# Tuning a minibinder against serine acetyltransferase

The target is a serine acetyltransferase from the Terrabacteria group, possibly a single domain of it. Its binding site is mostly helical, with nonpolar and aromatic side chains alongside several lysines and arginines.

Target sequence: MGALLQEDQSRYRQMHEKMPAFQKYYRLSQECTFKPLQLVYRFLLRHSRKRSLVELMYTCHIGGGLYLGHPYCITINPNARIGANVSIHRGAVIGQENRGKRQGTPIIGDNVWIGINAAIVGNIHIGNDVLIAPNSYVNRDIPDHSVVFGNPCTVRHRDNATESYIIAANQQPQFK

Starting binder: GRRKSREELFEEAEEAAEEEIEEVLEQPPEDEDDAQAQRLYAADPPWFIRLLAEAALAAETSADYLRRLLDRP

A model of the two together, with the target as the first chain:
């Protein structure tokens, strides 16, 4: 089991949930070194889309510890860059902006919690330790240690913003 | 129920793949990855089916799920 797949599995064990099969295909397509097997996992990943309606391409760069909550109807643009220990929930969109100064796709840091139906679009930078509330529309840069909510979004500073929402892969509970 | 051996699970996955894969791969490829899968299958169909079954089993995919994944809408 490769390092990224193992880190993802850790996130699901913490939640007492099973990792969806398509996420295993995604990681195995990236971590497997035998090319015919890589192609088989890419093939399985592509065909899983009609069942989950999760748009996740093998080319997308996502750090370890990926957790998909209610793993249905999630859209992740393959050009986005996503850090470690990110949680993404049903209905969320990480998407492209086609016009203006924010043309492009998001760069998202570590320890980011993305709530149900949140939309994150455009060439923006979302920092580390960021909680994005359900139904938020995010089209601006977000600093580290933020809580984000609403449409248009409001950004508030919060130290340890994802505490109680994210336990990083392979971490044991903290006691501070 | 009785827990199935790895050999039994593999045989079920292989059977699921055999039943579904030809019709899936007869469709025009949607991208280069599909086209490459089609070429691998054409070169050695029994080997590709075994590879697909092994890949599915290693990812803990049940034969039922594999059938649904490969089944036409």

Every structure and outcome here reflects a computer prediction of the interface, with nothing measured in a lab. Each candidate is compared with the baseline, the best design up to that point. Residues belong to the binder unless marked as the target's.

## Candidate 1

What does p.Asp71Arg do to a loop residue whose backbone hydrogen-bonds to target Lys50?

It brings a predicted gain and becomes the baseline. Arg71 keeps the backbone bond, and Leu52 picks up target Val40. The local contacts do not explain the improvement.

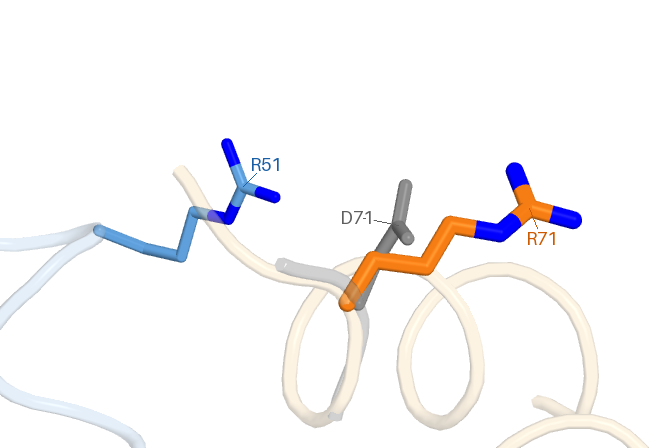
The p.Asp71Arg site, with the old side chain gray, the new one orange and target Arg51 blue. Each close-up shows one of several predicted models, with close polar atoms joined by dashes; only those that persist from model to model count as bonds in the text.

## Candidate 2

How does p.Glu30Trp + p.Asp31Trp + p.Ala59Glu + p.Tyr65Leu fare?

Glu30 and Asp31 form salt bridges with target Arg46, Ala59 lies against target Lys24 and Tyr25, and Tyr65 meets target Ala21. The predicted loss is large, with no reliable placement of the binder. Removing both acids or crowding position 59 could be responsible.

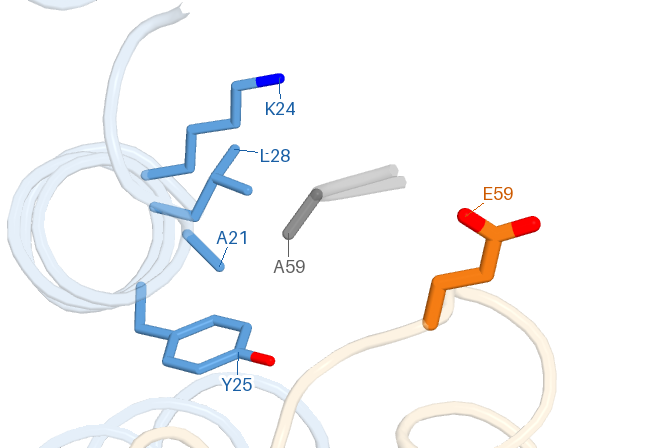
The p.Ala59Glu mutation, overlaid on the baseline pose beside target Ala21, Lys24, Tyr25 and Leu28.

## Candidate 3

What follows from p.Asp33Glu + p.Asp34Gln + p.Trp47Glu + p.Ala59Leu?

Asp33 touches target Arg42, Asp34 hydrogen-bonds to target His47, Trp47 covers target Phe34 and Pro36, and Ala59 meets target Lys24 and Tyr25. This is a much poorer predicted binder. Glu33 and Gln34 reach target Arg46, and Leu59 adds target Leu28 and Tyr41, but Glu47 has no lasting partner. Lost aromatic cover and extra bulk at 59 are plausible causes.

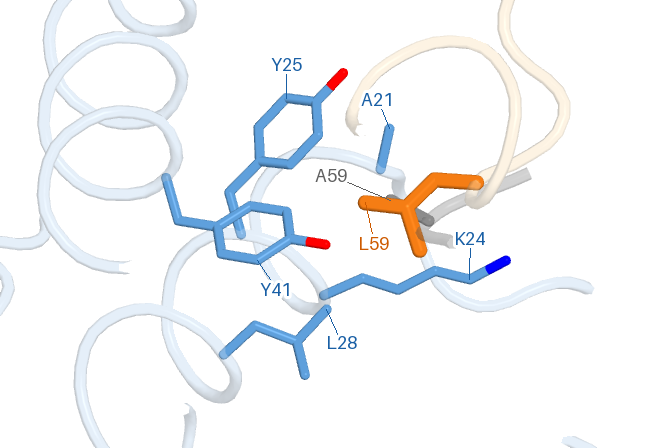
The p.Ala59Leu site among target Lys24, Tyr25, Leu28 and Tyr41.

## Candidate 4

Where does p.Ser5Thr + p.Leu25Met + p.Asp34Gln + p.Leu69Ile lead?

Ser5 has no stable contact, Leu25 rests on target Phe43, Asp34 bonds to target His47, and Leu69 touches target Tyr25, His47 and Ser48. The predicted effect is positive, and all four mutations enter the baseline. Met25 stays on target Phe43, Gln34 hydrogen-bonds to target Arg46, and Ile69 trades target Tyr25 for Arg51. Asp33 also gains bonds to target Arg42 and Tyr58. This richer polar network may help, though no mutation can be credited alone.

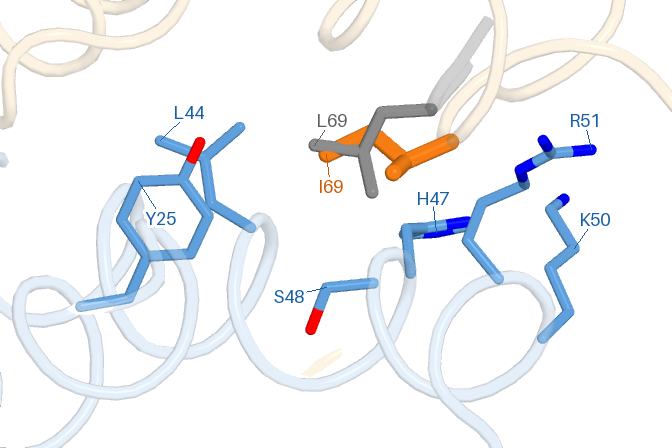
The p.Leu69Ile site with target Tyr25, His47, Ser48 and Arg51.

## Candidate 5

What happens with p.Phe48Val + p.Ala55Met + p.Arg68Trp + p.Ile69His?

Phe48 contacts target Val40, Ala55 sits against target Tyr41, and Arg68 and Ile69 both meet target Arg51. A large predicted loss results, and the binding geometry is uncertain. Shrinking Phe48 may leave a gap, while enlarging Ala55 may push the helices apart.

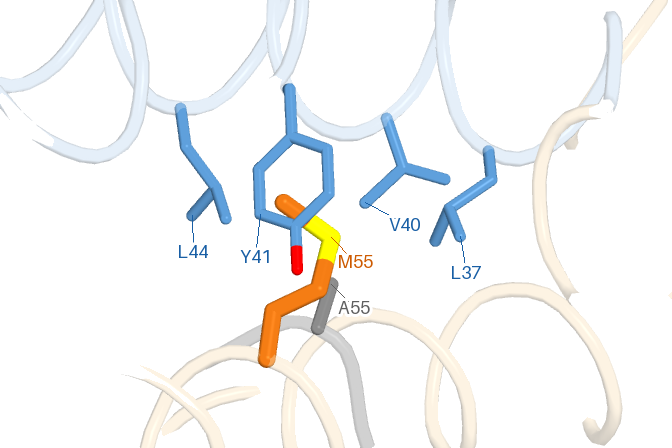
The p.Ala55Met mutation, overlaid on the baseline pose near target Leu37, Val40, Tyr41 and Leu44.

## Candidate 6

How does p.Tyr65Phe + p.Ile69Thr compare?

Tyr65 touches target Ala21 and Tyr25, while Ile69 touches target His47, Ser48 and Arg51. The candidate is a poorer predicted binder. Phe65 lets go of target Tyr25, and Thr69 of target Arg51. The smaller, more polar threonine may fill its space less well, although its effect is not isolated.

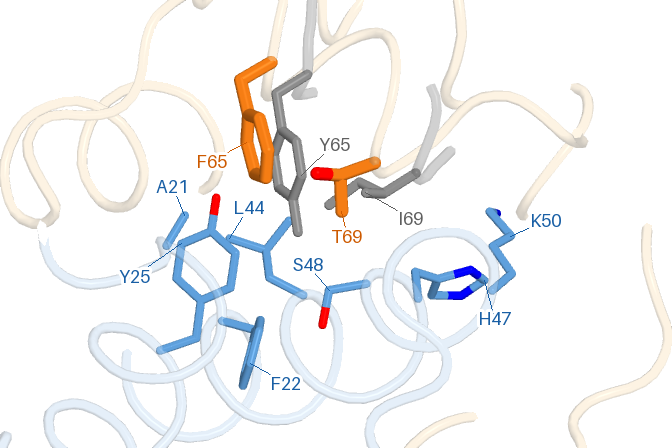
The p.Tyr65Phe + p.Ile69Thr pair beside target Ala21, Tyr25, His47 and Ser48.

## Candidate 7

What comes of p.Ala59Leu + p.Ile69Leu?

Ala59 faces target Lys24 and Tyr25, and Ile69 lies along target His47, Ser48 and Arg51. The predicted effect is strongly negative. Leu59 reaches target Leu28, but Leu69 loses target Lys50 and Arg51, and the bonds from Ala55 to target Tyr41 and Glu60 to target Lys24 disappear. Since earlier baselines carry Leu69, bulk at 59 is the likelier cause.

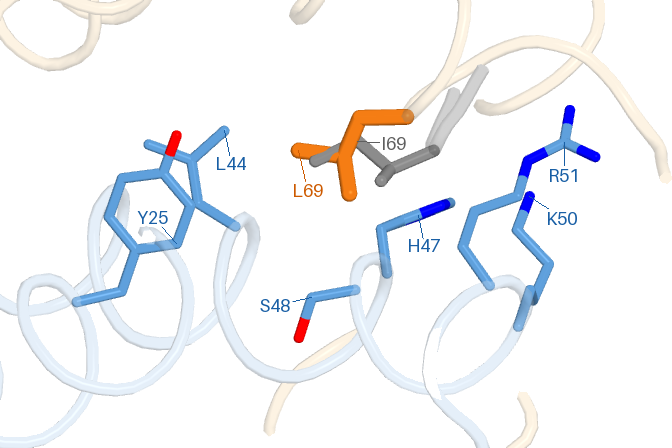
The p.Ile69Leu site with target His47, Ser48, Lys50 and Arg51.

## Candidate 8

What is the effect of p.Gln36Tyr + p.Ala55Met?

Gln36 leans on target Leu39, and Ala55 is close enough to target Tyr41 for a backbone hydrogen bond. The pair gives a large predicted loss and no dependable model of the complex. Both replacements are bigger, so crowding at either position is possible.

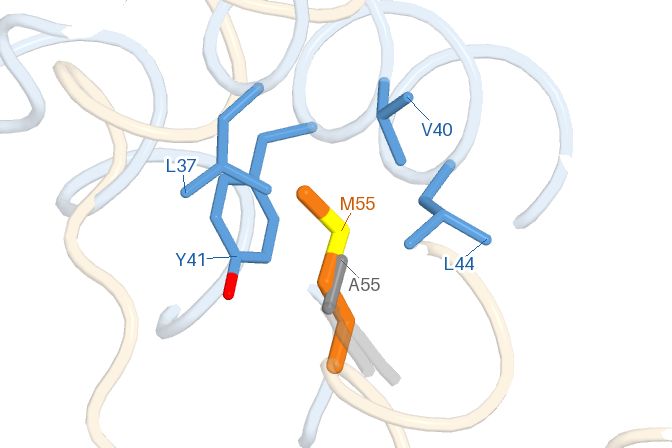
The p.Ala55Met mutation, superimposed on the baseline pose with target Val40, Tyr41 and Leu44.

## Candidate 9

How does the design respond to p.Arg71Trp?

Arg71 engages target Lys50 through a backbone hydrogen bond. Predicted binding is about unchanged, so the baseline keeps arginine. Trp71 makes the same bond. That such different residues perform alike suggests the earlier gain owes more to removing aspartate than to adding positive charge.

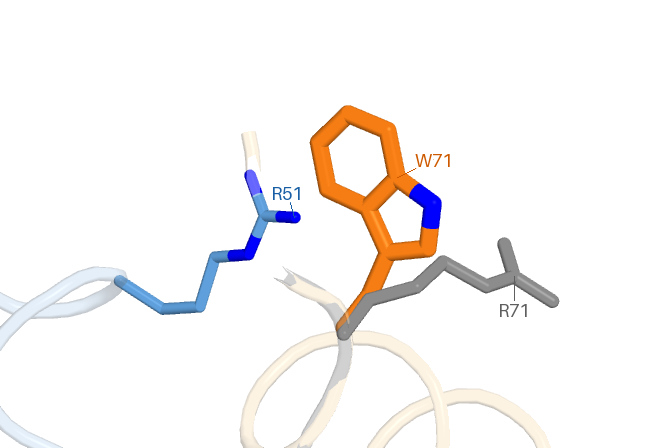
The p.Arg71Trp site next to target Arg51.

## Candidate 10

What does p.Phe10Glu + p.Gln36Asp + p.Ala58Gly + p.Asp64Glu bring?

Phe10 and Asp64 have no regular target partner, Gln36 contacts target Leu39, and Ala58 grazes target Tyr41. The result is a far poorer predicted binder whose position is unresolved. Aspartate may suit target Leu39 badly, while glycine in a helix or a charge replacing Phe10 could weaken the binder's own fold.

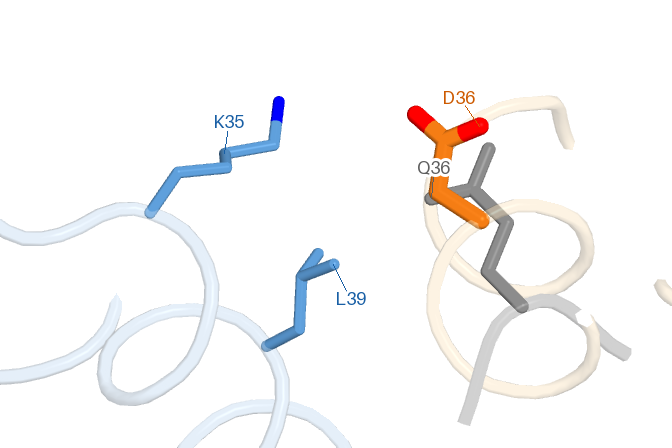
The p.Gln36Asp site with target Lys35 and Leu39.

## Candidate 11

What happens when p.Glu60Gly replaces a loop residue that forms a salt bridge with target Lys24?

The predicted effect is roughly neutral, and the baseline stays. Gly60 makes no lasting contact, but Ala59 gains a backbone hydrogen bond to target Lys24. Either that compensates, or the salt bridge may contribute little, as is common on protein surfaces.

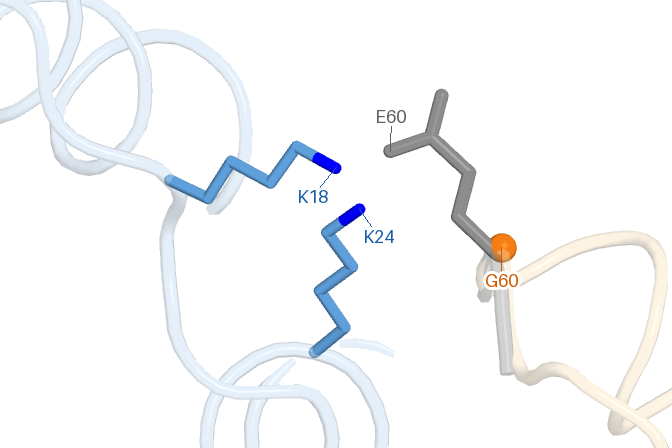
The p.Glu60Gly site near target Lys18 and Lys24.

## Candidate 12

How does p.Val24Ala + p.Met25Val + p.Gln36Ser + p.Phe48Tyr turn out?

Val24 and Met25 share target Phe43, Gln36 meets target Leu39, and Phe48 meets target Val40. The predicted loss is large, leaving no trustworthy contacts to inspect. Three shorter side chains and an added hydroxyl probably match this nonpolar surface less well.

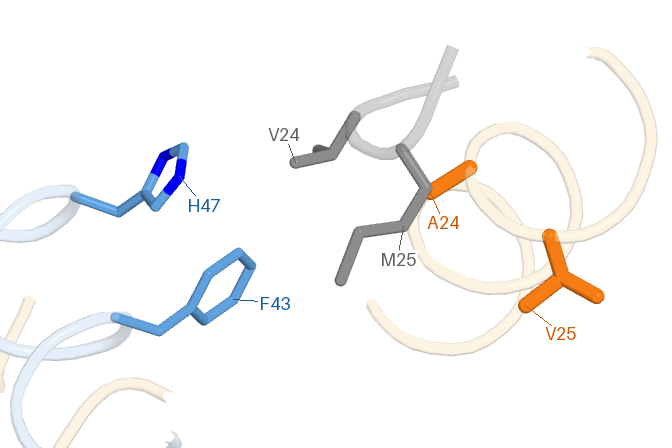
The p.Val24Ala + p.Met25Val pair, overlaid on the baseline pose by target Phe43 and His47.

## Candidate 13

What results from p.Leu51Lys + p.Ala56Tyr + p.Ala59Leu + p.Ile69Gln?

Leu51 spans target Pro36, Leu37 and Val40, and Ala56 brushes target Leu44. Ala59 adjoins target Lys24 and Tyr25, and Ile69 target His47, Ser48 and Arg51. The predicted effect is sharply negative, with no convincing bound arrangement. Burying a lysine at 51 is a likely cost, as is enlarging the two alanines.

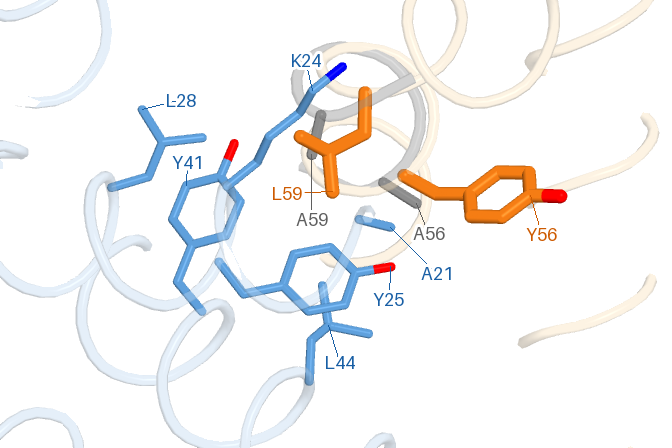
The p.Ala56Tyr + p.Ala59Leu pair, overlaid on the baseline pose among target Lys24, Tyr25, Tyr41 and Leu44.

## Candidate 14

What about p.Leu66Lys + p.Arg68Glu?

Leu66 only skims target Leu44, and Arg68 sits against the similarly charged target Arg51. This is a much poorer predicted binder that cannot be placed with confidence. Reversing the charge at 68 should ease repulsion, so the trouble may be the loss of Leu66, which could support the binder's core. Neither mutation is tested alone.

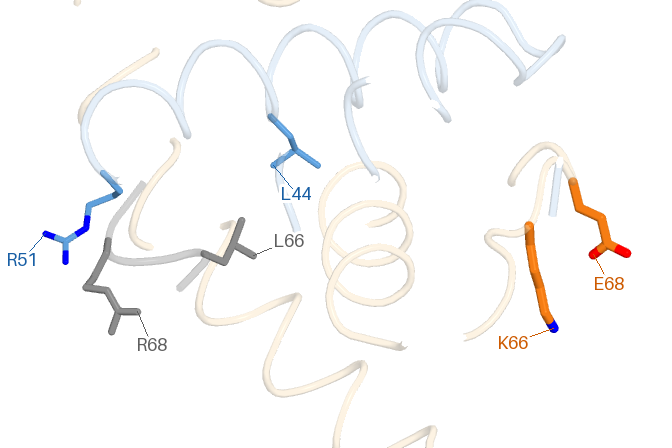
The p.Leu66Lys + p.Arg68Glu pair, overlaid on the baseline pose with target Leu44 and Arg51.

## Candidate 15

What does p.Val24Gln do where valine rests against target Phe43?

On its own it causes a large predicted loss. Gln24 contacts target Phe34 instead, and Leu52 also parts from target Phe43. A polar amide seems a poor substitute for valine in the nonpolar cluster around target Phe43.

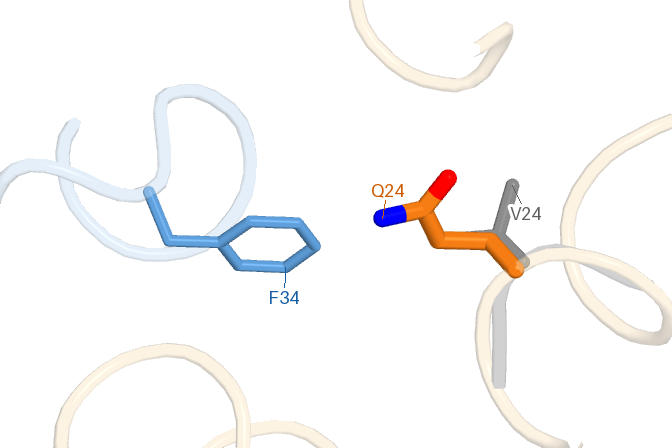
The p.Val24Gln site by target Phe34, with the baseline binder overlaid on the candidate's pose.

## Candidate 16

How does p.Met25Trp + p.Leu66Glu perform?

Met25 contacts target Phe43, and Leu66 lightly meets target Leu44. The predicted effect is strongly negative. The binder shifts: Trp25 holds target Phe43 and Glu23 pairs with target Lys50, but Ile21 leaves target Phe43 and Leu51 leaves target Leu37. The bulky ring, the charge at 66 or both may drive the movement.

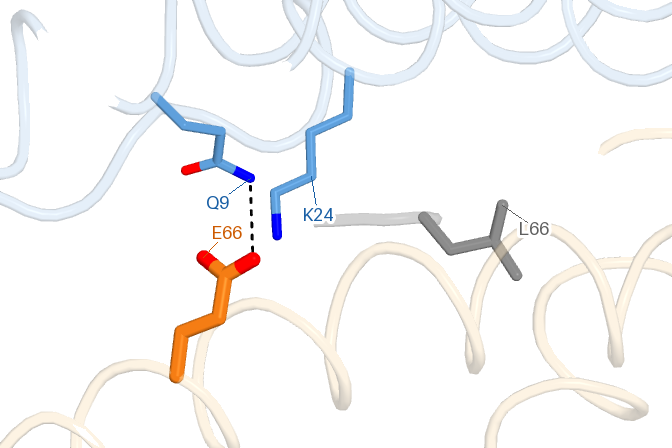
The p.Leu66Glu site near target Gln9 and Lys24, with the baseline binder overlaid on the candidate's pose.

## Candidate 17

What follows from p.Asp33Glu + p.Tyr65Glu?

Asp33 forms a salt bridge with target Arg42 and a hydrogen bond with target Tyr58, while Tyr65 touches target Ala21 and Tyr25. The candidate is a better predicted binder and becomes the baseline. Glu33 lies against target Arg46 and Tyr58, and Glu65 just reaches target Ala21. Ala37 and Phe48 gain target Phe43, although Glu30 loses its salt bridge and Ala55 its backbone bond. Fuller enclosure of target Phe43 may outweigh those losses, but each mutation's share is unknown.

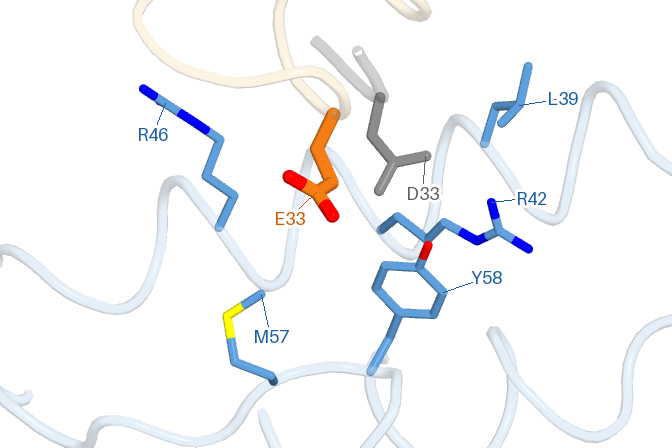
The p.Asp33Glu site with target Arg42, Arg46 and Tyr58.

## What does this target want from a binder?

Candidate 17 is the best overall and a far better predicted binder than the start. It carries p.Ser5Thr + p.Leu25Met + p.Asp33Glu + p.Asp34Gln + p.Tyr65Glu + p.Leu69Ile + p.Asp71Arg.

Final binder: GRRKTREELFEEAEEAAEEEIEEVMEQPPEDEEQAQAQRLYAADPPWFIRLLAEAALAAETSADELRRILRRP

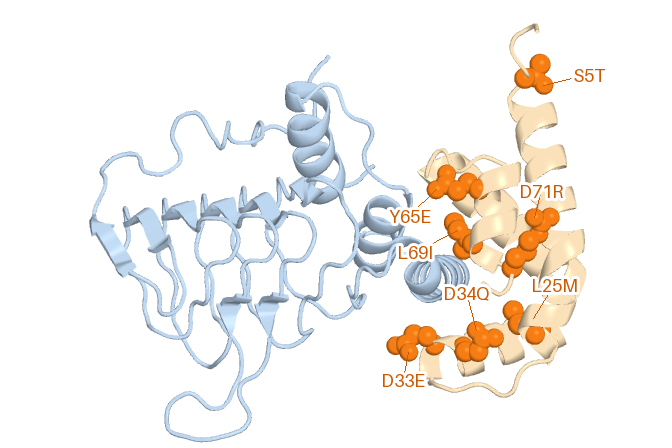
The whole final complex, with the target pale blue, the binder pale orange and side chains that differ from the start as orange spheres.

The predictions favor nonpolar side chains around target Phe43, supplied by Ile21, Val24, Met25, Ala37, Phe48, Leu52 and Leu70, with Val24 the most directly supported. Trp47 and Leu51 extend that cover over target Phe34, Pro36, Leu37 and Val40. Evidence from combined mutations points to small residues at 55 and 59, facing target Tyr41 and Tyr25, and an aliphatic one at 69 beside target His47. Around target Arg46, the favored design uses the acidic or polar Asp31, Glu33 and Gln34.

Positions 60 and 71 look more tolerant. The predictions argue against glutamine at 24 and, less directly, against charges at 47, 51 or 66, bulk at 55 or 59, and replacing Gln36 beside target Leu39.